The binder in this study covers a patch of short strands and loops on an ASCH domain-containing protein from Bradyrhizobium. The surface mixes aromatic and aliphatic side chains with small polar residues and several arginines.

Target sequence: MKIISIRQPWACLIITGGTDVQTGGTLLKDVENRSWATAYRGPLLVHASQRPDAIRPDEIERRFGVRLEGEQQLGGVIGMVDIVDCVRPHASRWYARDHFAFVLANPRPLPFVRWKGALSLRTAPAELLALIDEQTKRAA

Starting minibinder, 87 residues: DESDIPVSSQATPEERELLRGIVRAAREKGLSRKEIYKLMYVVHQALAEMSLEEALAMVEGMSKEDILALIEKVVGGNAHIFNSVKN

Co-folded model of the target and the binder:
């Protein structure tokens, strides 16, 4: 199982989404943009980086048509997705030109687990997986 | 030109400079644009086991021929990922 660090608010948009300003429904971010490619497919832990992106919520709303909802936790695992493809280019509104699109599916939130971030795609250590399992049991 | 090869927006300013240093070193050794994209795939795999500073030093210390051999070894059958990248 792999883990990736993503700055907020993009991490929460991937896992929980925001409110679509046109429809009132949930709008999820289905692509993560990276300058590097991966051959990995399968489950991916989403770690929210300690430092958020500087972009303002009103700019996100203007550019992507989404209103952010809820608290944006930092410096820990917030959820899980599946990476199903890595392509360049991609048609999603979330795609950034000249990047590889990591195509994401099946977002599911997890109880917050504080953890250090890292660059790139890493193997999730057994200690982290045990902490996630413990927190999942305590939340139940 | 290094401005044509993006580096990760998720990297800190210090990390971005190291990644740009790798791109620069690869260009100075005569790697093509596509070869540099493949090298960055290798670098991002290697970061599980080494620091960015170590990765830069490794690339700086390798000949073009040795870098191309490393790319072939690590990329292997995944070369199709780079088909959309022009030289």
């Amino acid at each position: 199982m792999k883990i990736i660090s993503i700055r907020q608010p993009w991490a929460c948009l991937i896992i929980t989404g925001g409110t679509d300003v046109q429809t009132g429904g949930t709008l999820l971010k289905d692509v993560e943009n990276r300058s590097w490619a991966t051959a990995y497919r399968g489950p991916l832990l989403v770690h929210a980086s300690q430092r958020p992106d500087a972009i303002r919520p009103d700019e996100i709303e203007r550019r992507f048509g989404v209103r952010l909802e809820g608290e944006q936790q930092l410096g820990g695992v917030i959820g899980m997705v599946d990476i199903v493809d890595c392509v360049r280019p991609h048609a999603s509104r979330w795609y950034a030109r000249d990047h590889f699109a990591f195509v994401l599916a099946n977002p599911r939130p997890l109880p917050f687990v504080r953890w250090k971030g890292a660059l790139s795609l890493r193997t999730a250590p057994a200690e982290l997986l045990a902490l996630i399992d413990e927190q999942t049991k305590r939340a139940a | 030109d290094e401005s044509d090869i993006p580096v990760s927006s998720q990297a800190t300013p210090e990390e971005r400079e190291l990644l740009r240093g790798i791109v620069r070193a690869a260009r100075e050794k005569g790697l093509s644009r596509k070869e540099i994209y493949k090298l960055m795939y290798v670098v991002h795999q290697a970061l599980a086991e080494m620091s960015l500073e170590e990765a830069l030093a490794m690339v700086e210390g390798m000949s073009k021929e040795d870098i191309l051999a490393l790319i072939e070894k690590v990329v292997g059958g995944n070369a199709h990922i780079f088909n959309s990248v022009k030289n």

All structures and binding effects described here are computed, and none is measured. Each design is made from the best one so far, the incumbent, and compared with it.

## Design 1: A11M

When A11M is applied, contact with the target should weaken. Neither the starting binder nor this loop variant can be placed reliably on the target, so contacts cannot explain the result. The start remains the incumbent.

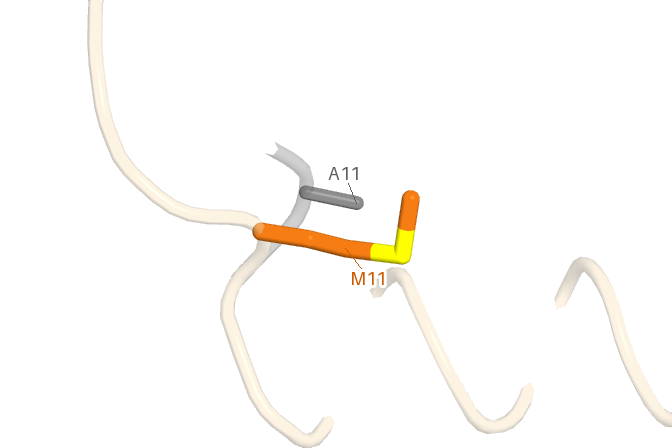
A11M with the old binder laid onto the new pose, the old side chain gray and the new one orange; target residues, blue in close-ups, are too distant to appear here. Only one of the repeated predictions is pictured each time, with dashes for its possible hydrogen bonds; some don't hold up in repeat predictions, and the text doesn't count them.

## Design 2: E28Q and I81L

E28Q with I81L brings a probable large improvement. The binder now has a credible pose, in which its loop residue L81 rests against target A37, while Q28 in helix 1 makes no lasting contact. Leucine may fit this spot better than beta-branched isoleucine, but neither substitution is tested alone. Both carry forward.

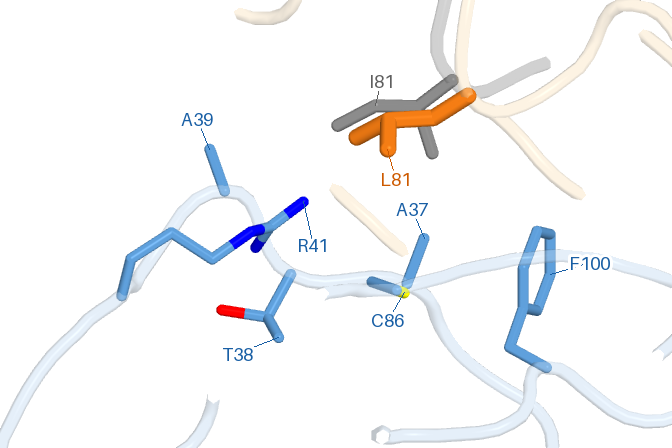
I81L with target A37, T38, A39, R41, C86 and F100.

## Design 3: Y37H and Y41F

If the binder is given Y37H and Y41F, it will likely bind far worse. In helix 2 of the incumbent, Y37 lies against target F100, and Y41 against target A37 and T38. The variant has no dependable pose. Histidine offers a smaller, more polar ring and phenylalanine lacks the hydroxyl; either change could be responsible. Both are dropped.

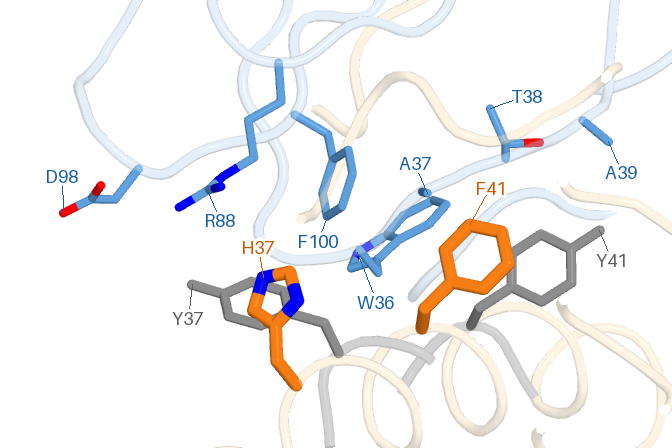
Y37H and Y41F laid onto the incumbent's pose, with target residues including A37, T38 and F100.

## Design 4: S84R

S84R is probably much looser than the incumbent, which stays. Binder loop residue S84 hydrogen-bonds with target R88 through backbone groups on both partners, whereas the variant's placement is uncertain. A long, positive side chain may both crowd this close approach and repel the target arginine.

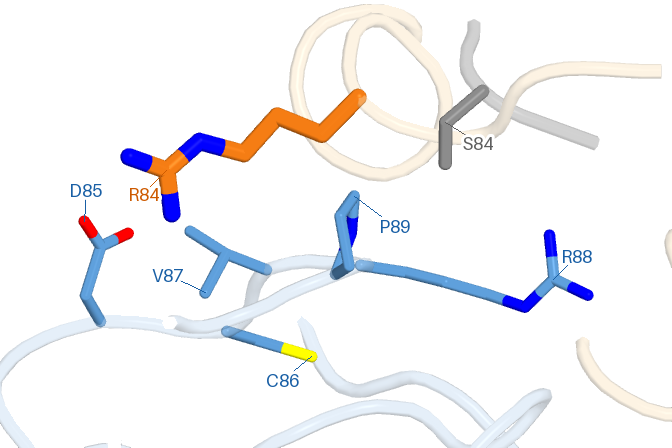
S84R laid onto the incumbent's pose, with target D85 through P89.

## Design 5: E15W

When E15W is applied, binding should weaken sharply. E15, in binder helix 1, only grazes target L119. Tryptophan can pack well against leucine, yet here no clear pose emerges, and so faint a contact does not explain why. E15 stays.

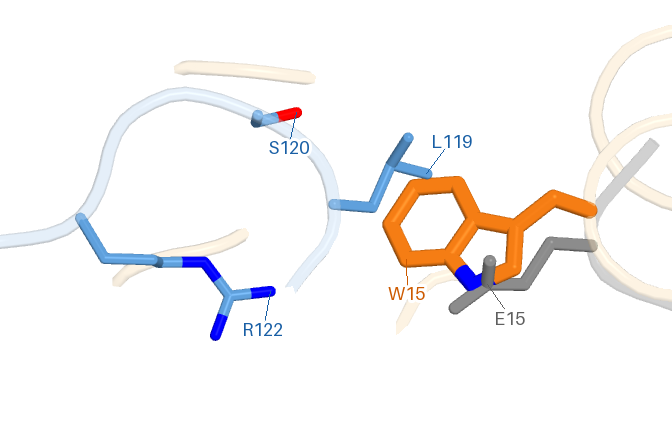
E15W laid onto the incumbent's pose, with target L119, S120 and R122.

## Design 6: L47Y

L47Y is a probable impairment. L47 in binder helix 2 nestles against target L119, a contact the bulkier tyrosine fails to hold. Elsewhere, binder Q45 gains packing and a hydrogen bond with target T38, while binder R16 comes near the similarly charged target R51. The lost packing and possible repulsion appear to outweigh the gains, and L47 is kept.

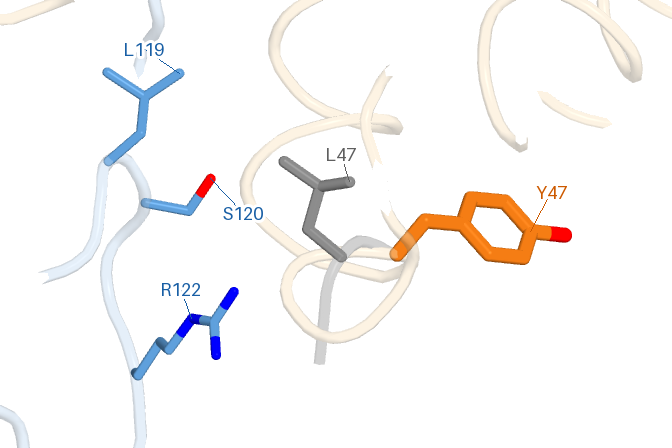
L47Y with target L119, S120 and R122.

## Design 7: S8N

Given S8N, the binder will likely hold the target far less well. This loop position keeps its backbone hydrogen bond to target S35, and asparagine adds packing against target L119 and a hydrogen bond to its backbone. These contacts do not explain the decline, a reminder that added contacts need not improve a design. The incumbent stands.

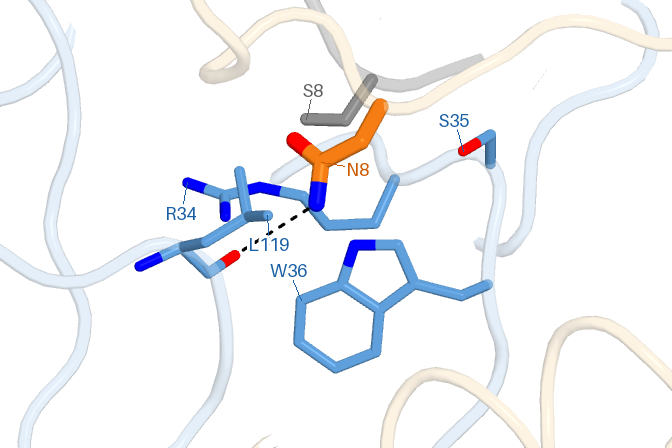
S8N with target R34, S35, W36 and L119.

## Design 8: L19K and Y41H

L19K with Y41H is probably much looser than the incumbent. Binder L19 in helix 1 brushes target L119, and binder Y41 covers target A37 and T38; the variant cannot be placed with confidence. A new charge might disturb the helix, or histidine might cover less surface. Neither substitution is kept.

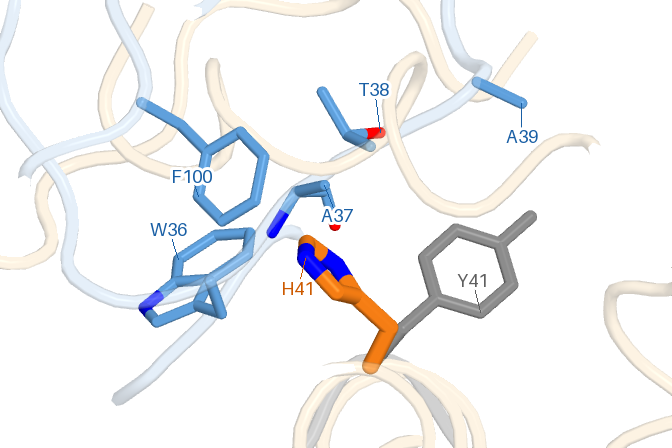
Y41H laid onto the incumbent's pose, with target W36 through A39 and F100.

## Design 9: E15W and F82W

When E15W and F82W are applied, contact should weaken greatly. Binder E15 skims target L119 and binder loop residue F82 sits against target A37 and F100, but the variant lacks a reliable pose. Since E15W fares badly alone, this says little about tryptophan at position 82. Both are discarded.

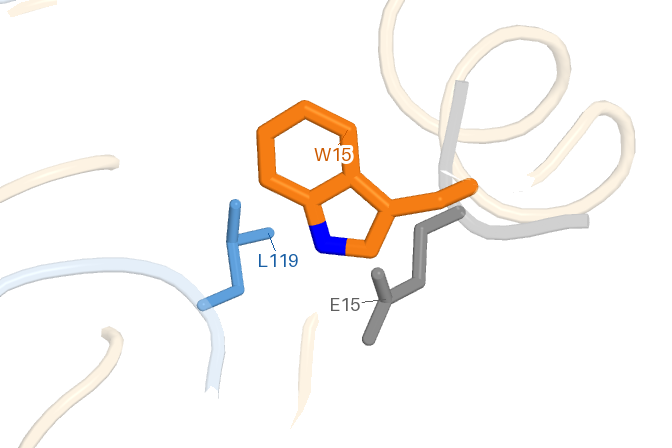
E15W laid onto the incumbent's pose, with target L119.

## Design 10: N78V

N78V is a probable large impairment. Either side chain only just reaches target A39 from this binder loop. Further off, binder P6 gains a backbone hydrogen bond to target S35, and binder S84 loses one to target R88. Valine tolerates fewer backbone shapes than asparagine, so it may distort the loop. N78 remains.

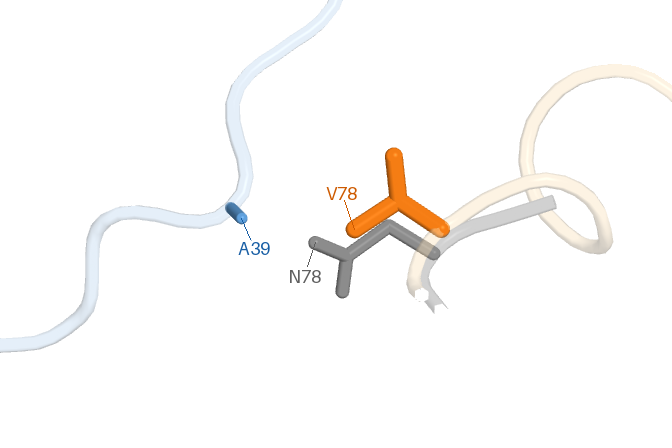
N78V with target A39.

## Design 11: Y41A

If the binder is given Y41A, it will likely bind far worse. Alanine removes the ring lying across target A37 and T38, and the pose becomes uncertain. Made alone, this substitution suggests that the tyrosine is an important support for the interface. It is retained.

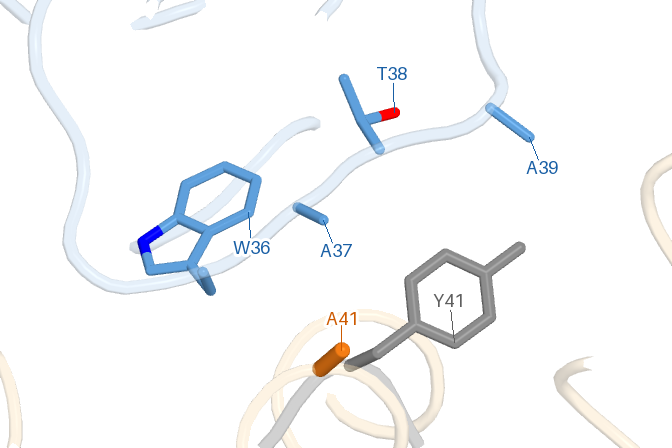
Y41A laid onto the incumbent's pose, with target W36 through A39.

## Design 12: E15D and F82S

E15D with F82S is probably far looser than the incumbent, which holds its place. Aspartate shortens a side chain that hardly reaches target L119, serine removes the ring against target A37 and F100, and no convincing pose remains. Losing the ring seems the likelier cause, though the two effects are not separated.

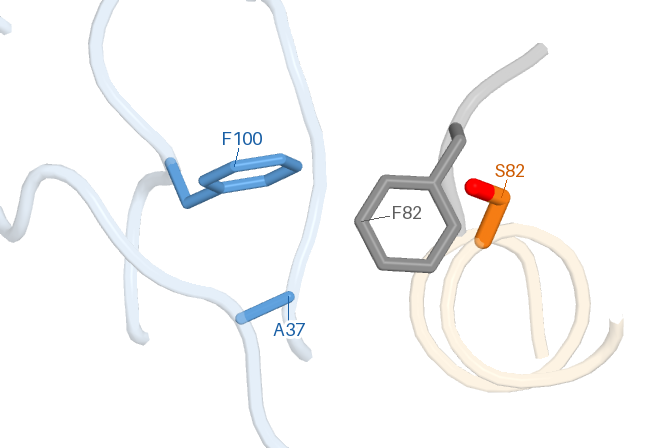
F82S with target A37 and F100.

## Design 13: V85Y

When V85Y is applied, binding should fall steeply. Binder loop residue V85 leans on target R88, while the tyrosine variant finds no trustworthy placement. The ring may be too large for this space, and the substitution is dropped.

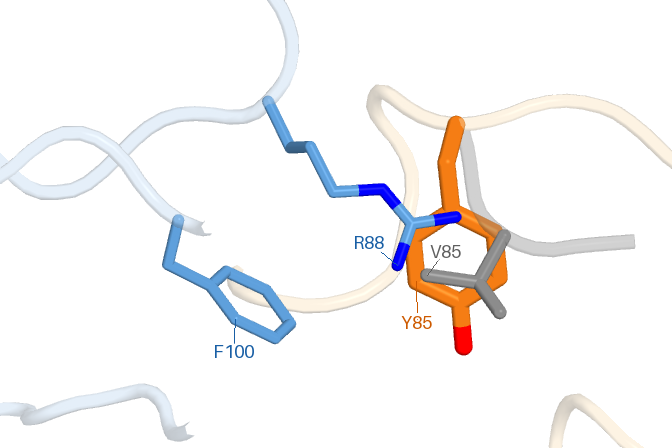
V85Y with target R88 and F100.

## Design 14: R33K and L81K

R33K with L81K is a probable severe impairment, and leaves the pose unresolved. R33 in binder helix 2 lies near target R88, and lysine preserves that like charge. L81K puts a charge where leucine meets the methyl group of target A37, plausibly the costlier change, though it is not isolated. Neither carries forward.

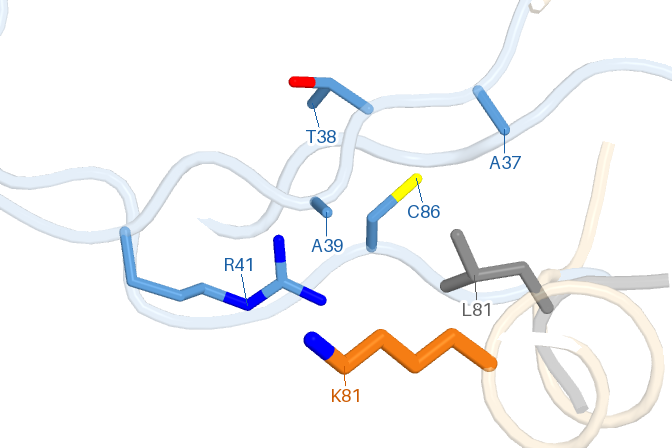
L81K laid onto the incumbent's pose, with target A37, T38, A39, R41 and C86.

## Design 15: S8D

If the binder is given S8D, it will likely bind the target better. Aspartate keeps the backbone hydrogen bond to target S35, adding a salt bridge with target R34 and a hydrogen bond to target W36. Similarly sized but neutral asparagine fares badly here, which points to the carboxylate as the useful feature. This becomes the incumbent.

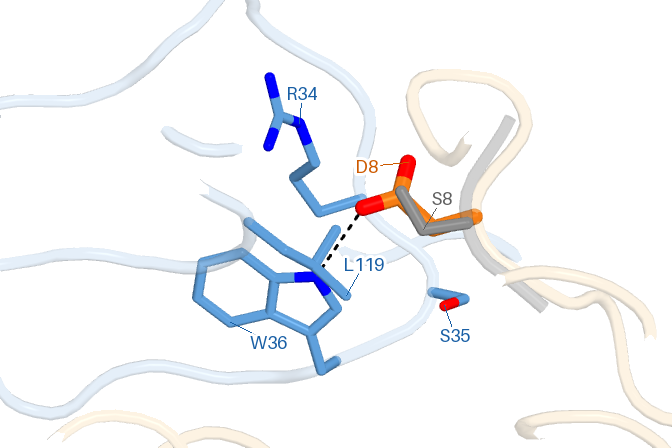
S8D with target R34, S35, W36 and L119.

## Design 16: R16Q and V85I

R16Q with V85I is probably tighter than the incumbent. Binder position 16, in helix 1, has no stable target contact before or after. I85 keeps valine's packing against target R88 and also reaches target F100, while binder L81 gains target C86. Binder P6 loses its packing with target H99, and binder S84 loses one hydrogen bond to target R88. One extra carbon may fill a space that tyrosine overfills, although R16Q could also contribute. Both carry forward.

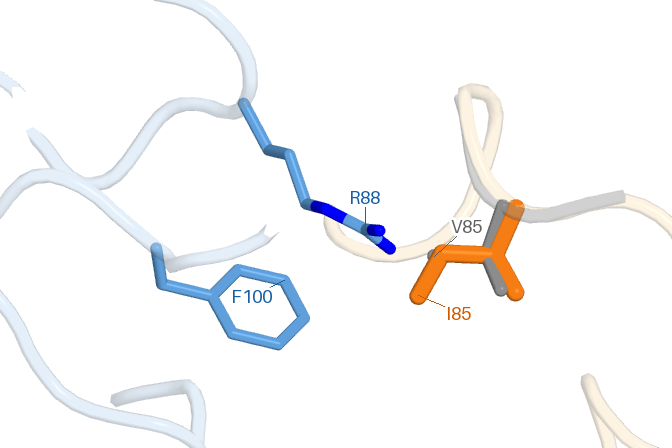
V85I with target R88 and F100.

## Design 17: Q10R and Y41E

When Q10R and Y41E are applied, contact should weaken drastically. Binder loop residue Q10 hydrogen-bonds to the target's E32 and R7 backbone and lies along its R34, while binder Y41 covers target A37 and T38. The variant adopts a different pose in which neither new residue holds a contact. Arginine may be repelled by target R34, but losing the tyrosine could suffice, as Y41A suggests. Both are discarded.

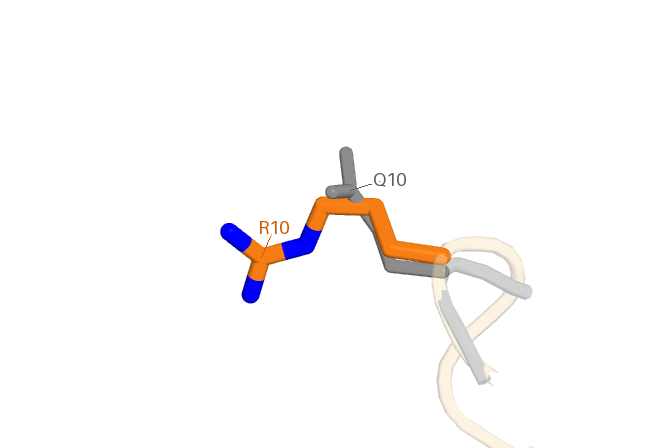
Q10R with the old binder laid onto the new pose and no target residue near enough to draw.

## What this target wants

The best overall is design 16, carrying S8D, R16Q, E28Q, I81L and V85I. It is predicted to bind far better than the start, with a confidently modelled interface.

Final sequence: DESDIPVDSQATPEEQELLRGIVRAARQKGLSRKEIYKLMYVVHQALAEMSLEEALAMVEGMSKEDILALIEKVVGGNAHLFNSIKN

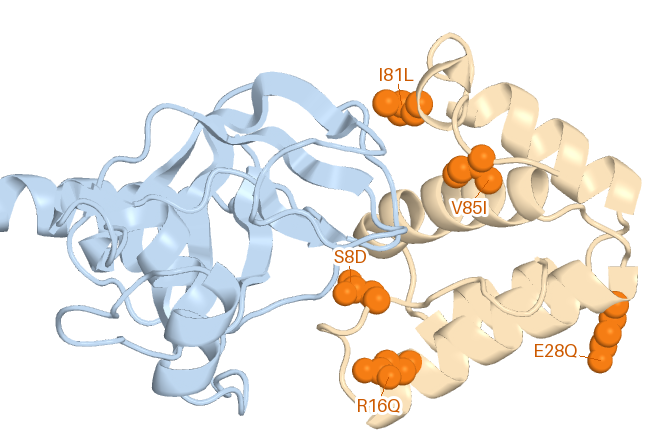
The final complex, with the target pale blue, the binder pale orange and side chains that differ from the start as orange spheres.

The predictions favor a polar binder loop at positions 8 to 10. D8 hydrogen-bonds to target S35 and W36, S9 to target R7, and Q10 to target R7 and E32. Aspartate is preferred at position 8, although its salt bridge to target R34 is absent from the final model.

Elsewhere they favor closely fitted packing. The binder's aromatic Y37, Y41 and F82 cover the target around A37, T38 and F100. Binder H44, L47 and L52 gather around target L119, with the histidine also hydrogen-bonding to target S120. Medium aliphatic side chains suit binder positions 81 and 85, with a small serine at 84 bonding to the backbone of target R88.

The predictions disfavor stripping the ring from binder position 41, the bulky substitutions E15W, L47Y, S84R and V85Y, and the loop changes S8N and N78V. Positive charge at binder position 10 or 81 and loss of the ring at 82 also look unfavorable, though that evidence comes only from paired substitutions.